# Substitutions in a minibinder against bovine peptidoglycan recognition protein 1

The target is the N-acetylmuramoyl-L-alanine amidase domain of bovine peptidoglycan recognition protein 1.

Target sequence: QPVRYVVVSHTAGSVCNTPASCQRQAQNVQYYHVRERGWCDVGYNFLIGEDGLVYEGRGWNTLGAHSGPTWNPIAIGISFMGNYMHRVPPASALRAAQSLLACGAARGYLTPNYEVKGHRDVQQTLSPG

Starting binder sequence: MSRRRSPAELAREAARVFRRFGITFDQAESIVIRALARPLSREDFERIVRESGGNPDAVDELYALYRENGGVLAFDFEDEDQ

Folding the sequences together gives this model.
Amino acid sequence: QPVRYVVVSHTAGSVCNTPASCQRQAQNVQYYHVRERGWCDVGYNFLIGEDGLVYEGRGWNTLGAHSGPTWNPIAIGISFMGNYMHRVPPASALRAAQSLLACGAARGYLTPNYEVKGHRDVQQTLSPG
Amino acid sequence: MSRRRSPAELAREAARVFRRFGITFDQAESIVIRALARPLSREDFERIVRESGGNPDAVDELYALYRENGGVLAFDFEDEDQ
Repeated sequence: QPVRYVVVSHTAGSVCNTPASCQRQAQNVQYYHVRERGWCDVGYNFLIGEDGLVYEGRGWNTLGAHSGPTWNPIAIGISFMGNYMHRVPPASALRAAQSLLACGAARGYLTPNYEVKGHRDVQQTLSPG
Repeated sequence: MSRRRSPAELAREAARVFRRFGITFDQAESIVIRALARPLSREDFERIVRESGGNPDAVDELYALYRENGGVLAFDFEDEDQ
């Protein structure tokens, strides 16, 4: 079923800017989620590095564990690998995210009128669950 | 379309526009993130600016930068918000 929302977050960890370092960083995040949280896979549907590449987490067809029980069933979660408390990802990473989402919409994983939200936006609309 | 300004130059110009119109880091971040959706009309872009709490007087300048950068709005702000 296509979803209407995309939730954008960041890992709050190390930034990476080469394919080799970003592959390692995505594996580190996956390891943490599997070993420390007991999940079957990384919580995010996709991760994006400053190398401008997209790293598949749970992908388009698997329920994520990124934004809680209200949002996980209706949103694809994407995470920029790095700490973006005081800066936004660079254009290379933002463009990679945009291309990924366009692909998702074209392939029917996202509705044609999908909306992108930040983690602050989903905190504003938190409901029981 | 031919190249005009680099992404880094566009990111610096976007930051100048945000500062000139009093748009805070949190508002600018919200605009950047929400603008990742499908290509936006000017009307949709204005809605995003307003929903992010940003100054709508900035819309034309920010939208021009968004369009010049291939449908991506990025910026390079100082470490602290105003």

All structures and outcomes described here are computed predictions, not experimental measurements.

## L62F/A74E/D79T

L62F/A74E/D79T leaves predicted affinity essentially unchanged, so the starting design remains the incumbent. In a binder loop, A74 rests against target A91; glutamate keeps that contact, reaches target P90 and hydrogen-bonds to the A91 backbone. Meanwhile binder E29 and F75 lose their packing against target V88, which may cancel the gain. Binder positions 62 and 79 make no lasting target contact.

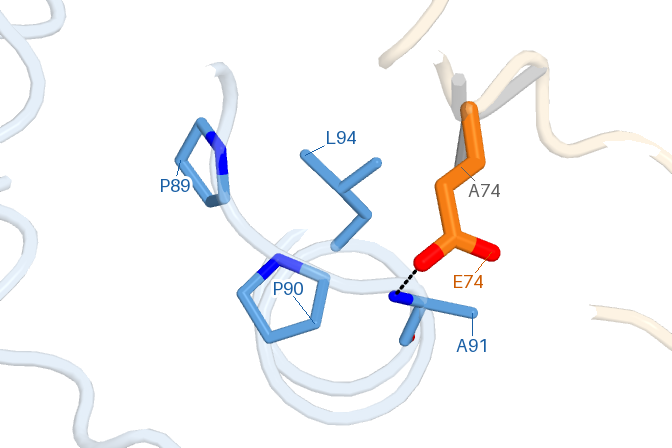
A74E, with the old side chain in gray, the new one in orange, and target P89, P90, A91 and L94 in blue. In every panel, a dashed line is a polar contact in that particular model; a bond that most other predictions lack is treated as absent in the text.

## R34N/G70Q/L73I

The calculation disfavors R34N/G70Q/L73I. Binder R34, on helix 2, has mixed surroundings: it forms a salt bridge with target D121 but lies near the positive charge of target K117. Asparagine removes attraction and repulsion alike. In the binder loop, Q70 loses glycine's glancing contact with target Q98, and I73, like leucine, only brushes target L94. Neighboring V72 and A74 come away from target R95 and A91, respectively, so a disturbed loop may contribute.

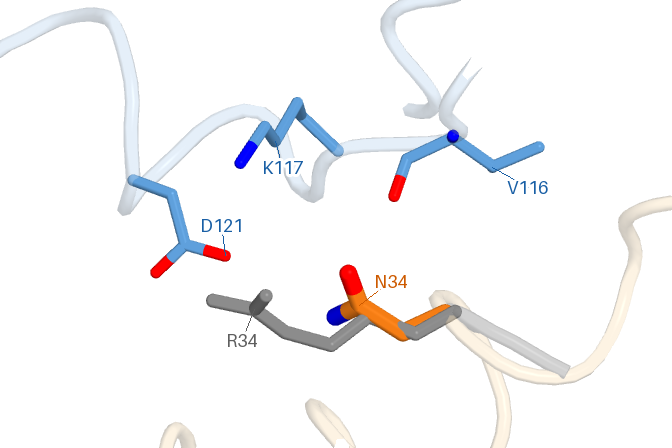
R34N beside target V116, K117 and D121.

## E78D

With E78D, the candidate ranks level with the incumbent and is not kept. This binder loop residue retains its charge and has no persistent target contact at either length. Some contacts rearrange elsewhere, with no evident net effect.

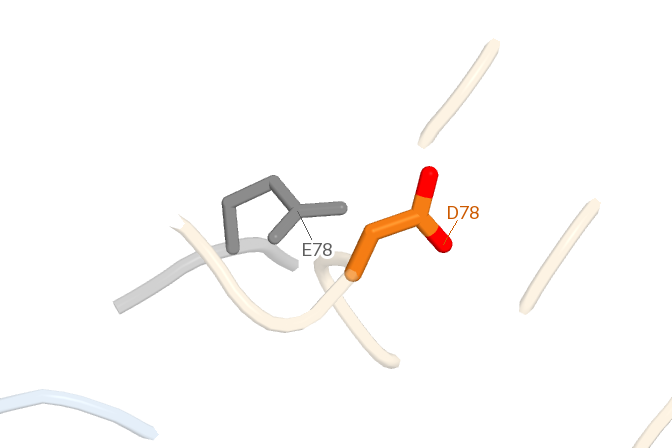
E78D, with no target residue close enough to be drawn.

## R34D/V72Q/A74I

Predicted affinity decreases sharply with R34D/V72Q/A74I. The candidate cannot be placed reliably on the target, so there are no new contacts to interpret. In the incumbent, binder R34 pairs with target D121, V72 lies against target L94 and R95, and A74 meets target A91. An acid near D121, a polar group against L94 and extra bulk beside A91 are all plausible liabilities, but they cannot be separated here.

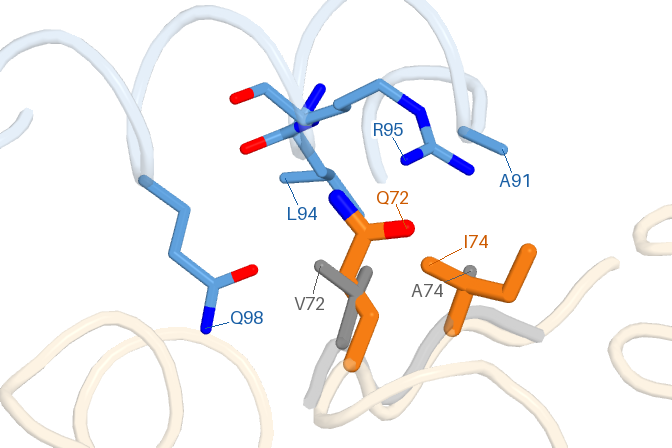
V72Q and A74I with target A91, L94, R95 and Q98.

## A37F/R38T/N69L

A37F/R38T/N69L is predicted to weaken binding. At the end of binder helix 2, phenylalanine extends alanine's contact with target Y114 to N113, but T38 gives up arginine's packing against N113 and its hydrogen bonding to Y114. On helix 4, L69 hydrogen-bonds to target R95 through its backbone, where asparagine uses its side chain. Binder E29 also loses its hold on target V88 and R120. These losses apparently outweigh new packing by binder V32 and I33.

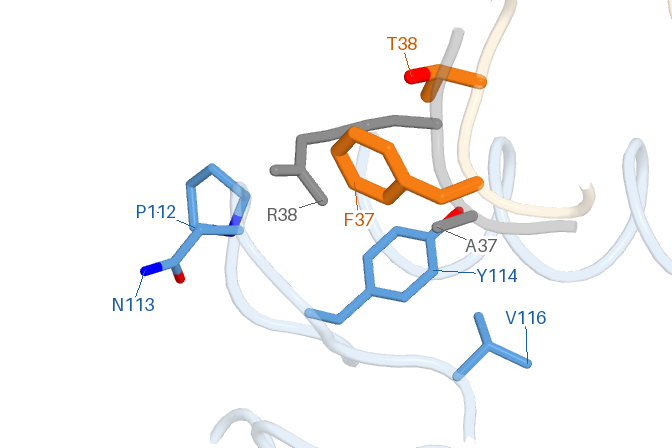
A37F and R38T alongside target P112, N113, Y114 and V116.

## I33G

The single substitution I33G ranks far lower than the incumbent. Isoleucine projects from binder helix 2 onto V8, in a target strand, whereas glycine merely grazes target V116. The salt bridge from binder D26 to target R120 also disappears. Removing the side chain probably leaves a hydrophobic surface unfilled, and glycine may also loosen the helix.

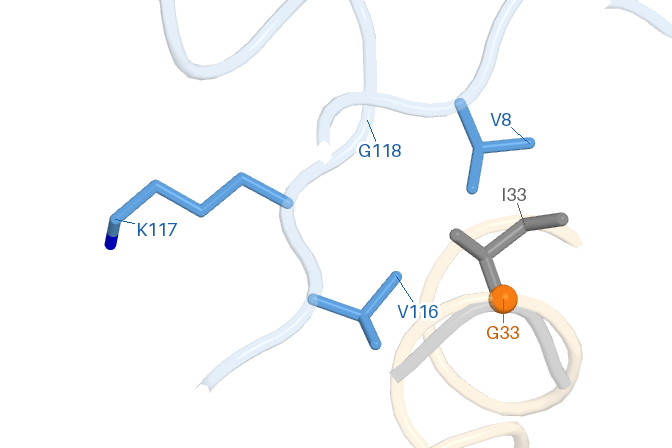
I33G among target V8, V116, K117 and G118.

## V72D

The V72D candidate is predicted to bind more weakly. Valine in this binder loop sits against target L94 and R95; aspartate trades that packing for a salt bridge with R95. Farther away, binder D26 and E29 lose their salt bridges to target R120. The likely lesson is that a nearby arginine does not make a site suitable for an acid when the same side chain must also cover a leucine.

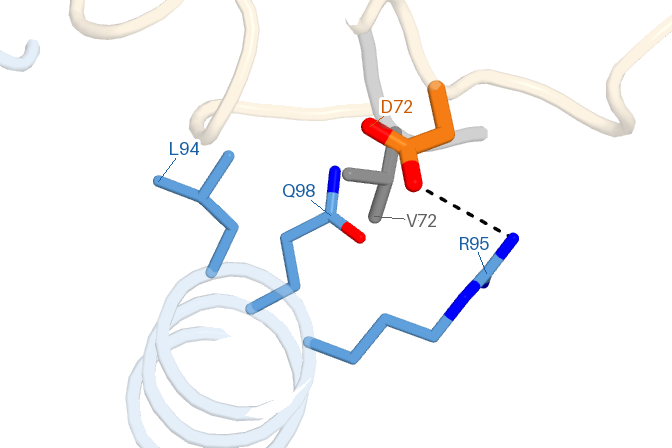
V72D facing target L94, R95 and Q98.

## A37I/R38A/G71H

A37I/R38A/G71H makes no appreciable difference to predicted affinity, and the starting design stays. Binder A38 loses most of arginine's contact with the target loop, but I37 lies against target Y114 and V116 and hydrogen-bonds to Y114 through its backbone, perhaps compensating. Binder H71 preserves glycine's backbone hydrogen bond to target Q98, an interaction that needs no particular side chain.

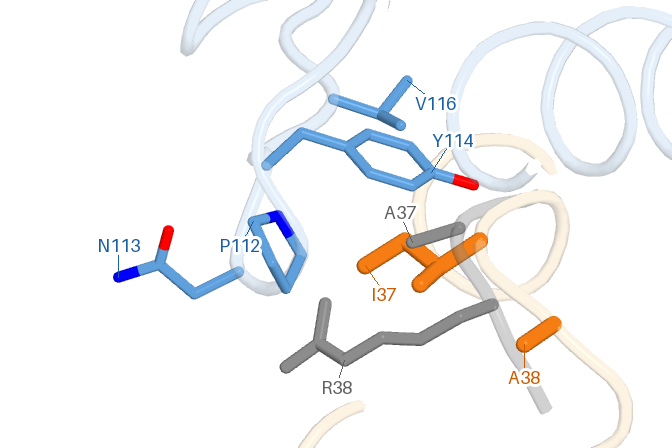
A37I and R38A with target P112, N113, Y114 and V116.

## P7D

Predicted affinity increases with P7D, and this candidate becomes the incumbent. Proline on binder helix 1 scarcely reaches target A91, while aspartate settles against it and forms a salt bridge with target R95. Binder L36 also gains contact with target V116. V72D pairs an acid with the same arginine, but here the pairing costs no existing packing, which probably explains the difference.

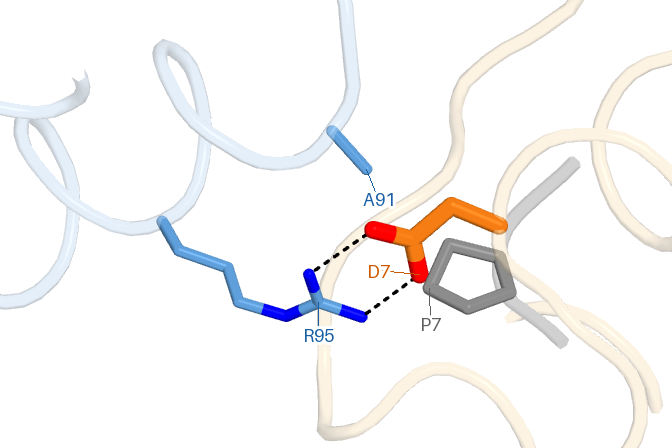
P7D next to target A91 and R95.

## D26K

Added to the P7D incumbent, D26K is neutral in the calculation and is not adopted. Aspartate on binder helix 2 forms a salt bridge with target R120, whereas lysine makes only marginal contact. That even a charge reversal is tolerated suggests this pair contributes little, perhaps because a flexible lysine can turn toward solvent.

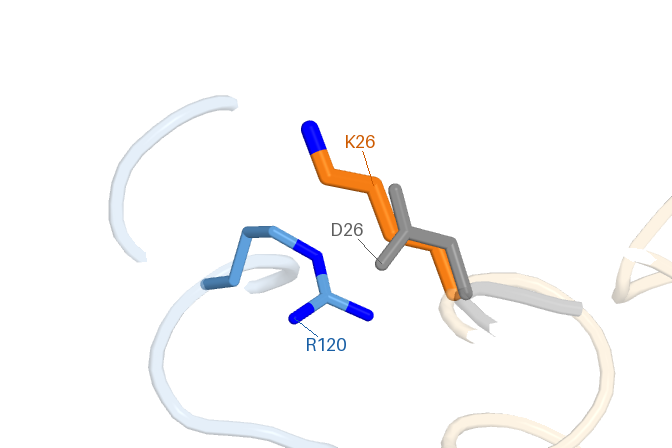
D26K near target R120.

## R34Q/L65I/N69L

R34Q/L65I/N69L is predicted to strengthen binding, and all three substitutions join P7D in the incumbent. Binder Q34 sheds both the salt bridge to target D121 and the like-charge approach to K117, while neighboring I33 gains packing against target V116, K117 and G118. On helix 4, position 65 stays out of the interface, and L69 bonds to target R95 through its backbone instead of its side chain.

Better seating of I33 is a reasonable explanation, but no single substitution can take the credit. N69L and similar I33 contacts also occur in the disfavored A37F/R38T/N69L.

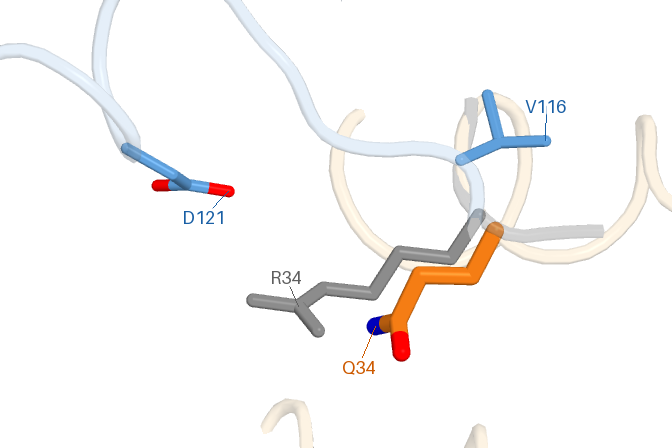
R34Q with target V116 and D121.

## F25Q/I33Y/L36V

F25Q/I33Y/L36V ranks about the same as the new incumbent, which is retained. All three sites lie on binder helix 2. Q25 exchanges phenylalanine's packing across target M85, H86 and R87 for a hydrogen bond to the H86 backbone. Y33 keeps target V8 but contacts F80, V88 and P89 instead of V116, K117 and G118, and V36 still covers target L94. There seems to be room for an aromatic ring at position 33, although gains and losses may mask one another.

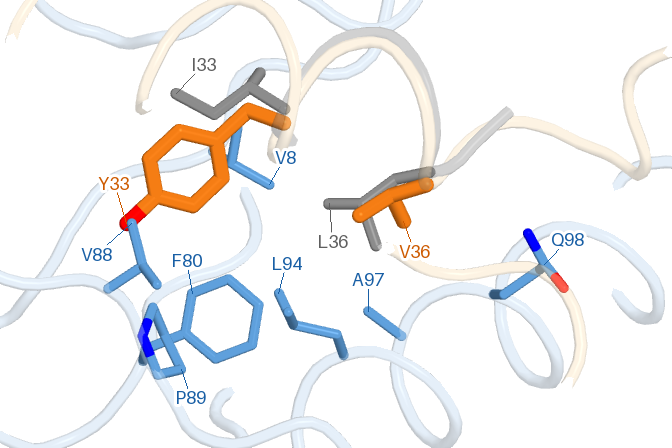
I33Y and L36V among target V8, F80, V88, P89, L94, A97 and Q98.

## S41D/I48L/E78D

The calculation slightly favors S41D/I48L/E78D, and the set is carried forward. Binder positions 41 and 78 are in loops and 48 is on helix 3; none engages the target consistently, before or after. Elsewhere, binder L36 gains packing against target A97, and the backbone of binder A37 switches its hydrogen bond from target Q98 to Y114, while other contacts lapse. These indirect shifts do not clearly explain the small gain.

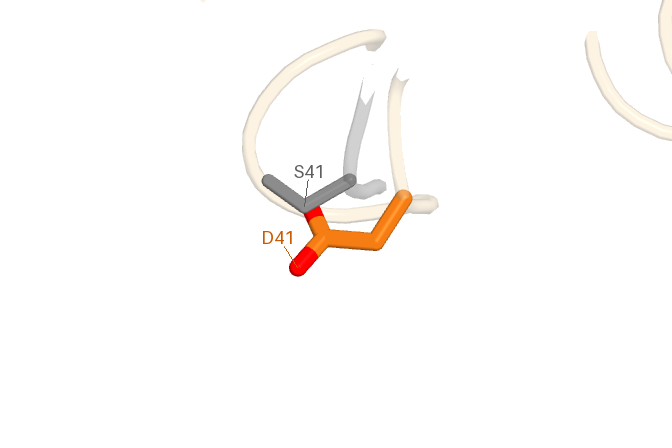
S41D, with no target residue near enough to appear.

## V32L/L36G/V72I

V32L/L36G/V72I is predicted to bind far more weakly. No dependable bound arrangement emerges, so only the old contacts offer guidance. In the incumbent, binder V32, L36 and V72 converge on target L94 from helix 2 and the loop. Glycine removes one side of that hydrophobic cluster while the other substitutions enlarge its remaining members. Either a cavity or crowding could be responsible.

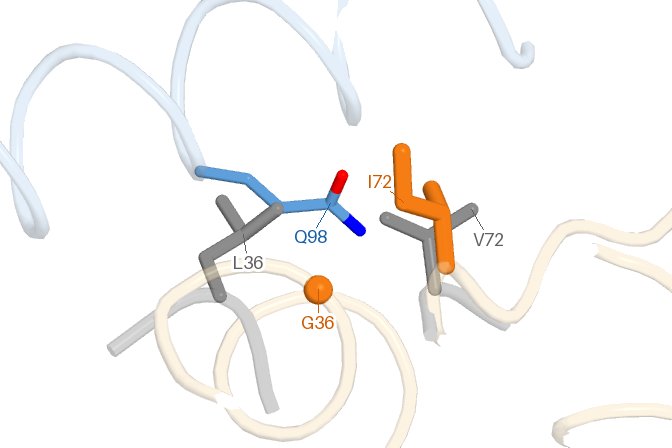
L36G and V72I near target Q98, with the old binder laid onto the new pose.

## S2A

S2A has no discernible effect on the ranking and is not retained. Neither serine nor alanine at this position near the binder's N terminus makes sustained contact with the target. Binder I33 loses its contact with target G118, apparently at little cost.

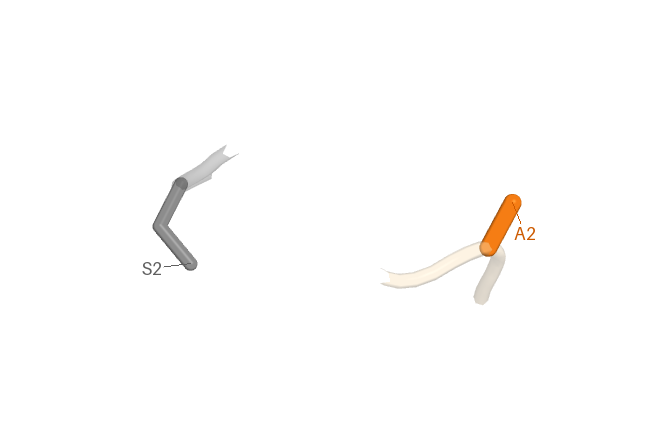
S2A, with the old binder superimposed on the new pose and no target residue close enough to be drawn.

## D7A/D26E/E29Q

D7A/D26E/E29Q lowers predicted affinity, leaving the incumbent in place. Binder A7 loses the salt bridge to target R95 and most of the contact with A91. On helix 2, E26 maintains the salt bridge to target R120, and Q29 stays against target V88 while adding a hydrogen bond to the backbone of target Y84. Losing D7 is the likeliest cause, given the result for P7D alone, though this candidate does not isolate it.

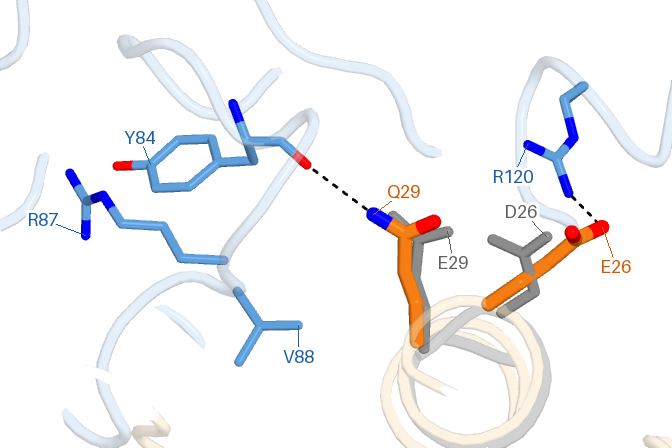
E29Q and D26E with target Y84, R87, V88 and R120.

## P7D/R34Q/S41D/I48L/L65I/N69L/E78D

The best design overall carries P7D/R34Q/S41D/I48L/L65I/N69L/E78D. It ranks far higher than the starting design, and its interface is predicted with confidence.

Final binder sequence: MSRRRSDAELAREAARVFRRFGITFDQAESIVIQALARPLDREDFERLVRESGGNPDAVDELYAIYRELGGVLAFDFDDEDQ

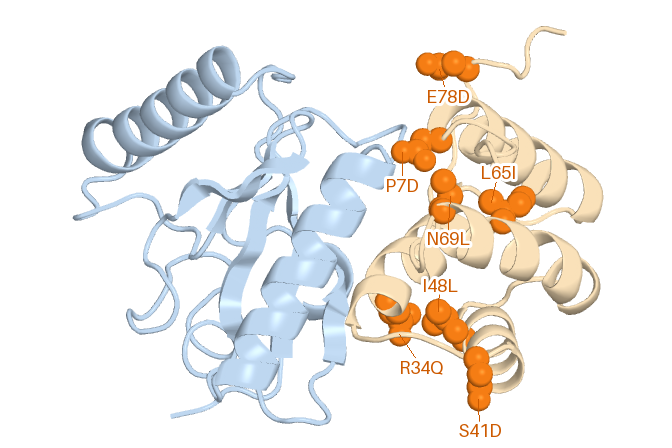
The whole final complex, with the target in pale blue, the binder in pale orange, and side chains that differ from the start as orange spheres.

## What the predictions favor against this target

The predictions favor a hydrophobic center built from binder helix 2 and the loop after helix 4. Position 33 needs a substantial side chain against target V8: isoleucine serves, and tyrosine is tolerated in combination. Binder V32, L36 and V72 surround target L94 and appear best kept aliphatic, while F25, A74 and F75 extend the packing over the target's M85 to A91 stretch.

Around that center, the best-supported addition is an acid at binder position 7, paired with target R95. The salt bridges from binder positions 26 and 34 appear dispensable, and neutral glutamine at 34 belongs to a favored combination. The backbones of binder A35 and G71 bond to target Q98, and that of L69 to R95. Binder A37 and R38 hold the target loop around Y114, where isoleucine at 37 may make up for losing the arginine.

The predictions argue against glycine at binder position 33, and probably at 36, although that substitution is never tested alone. They also disfavor an acid at 72, where a salt bridge to target R95 comes at the expense of hydrophobic packing.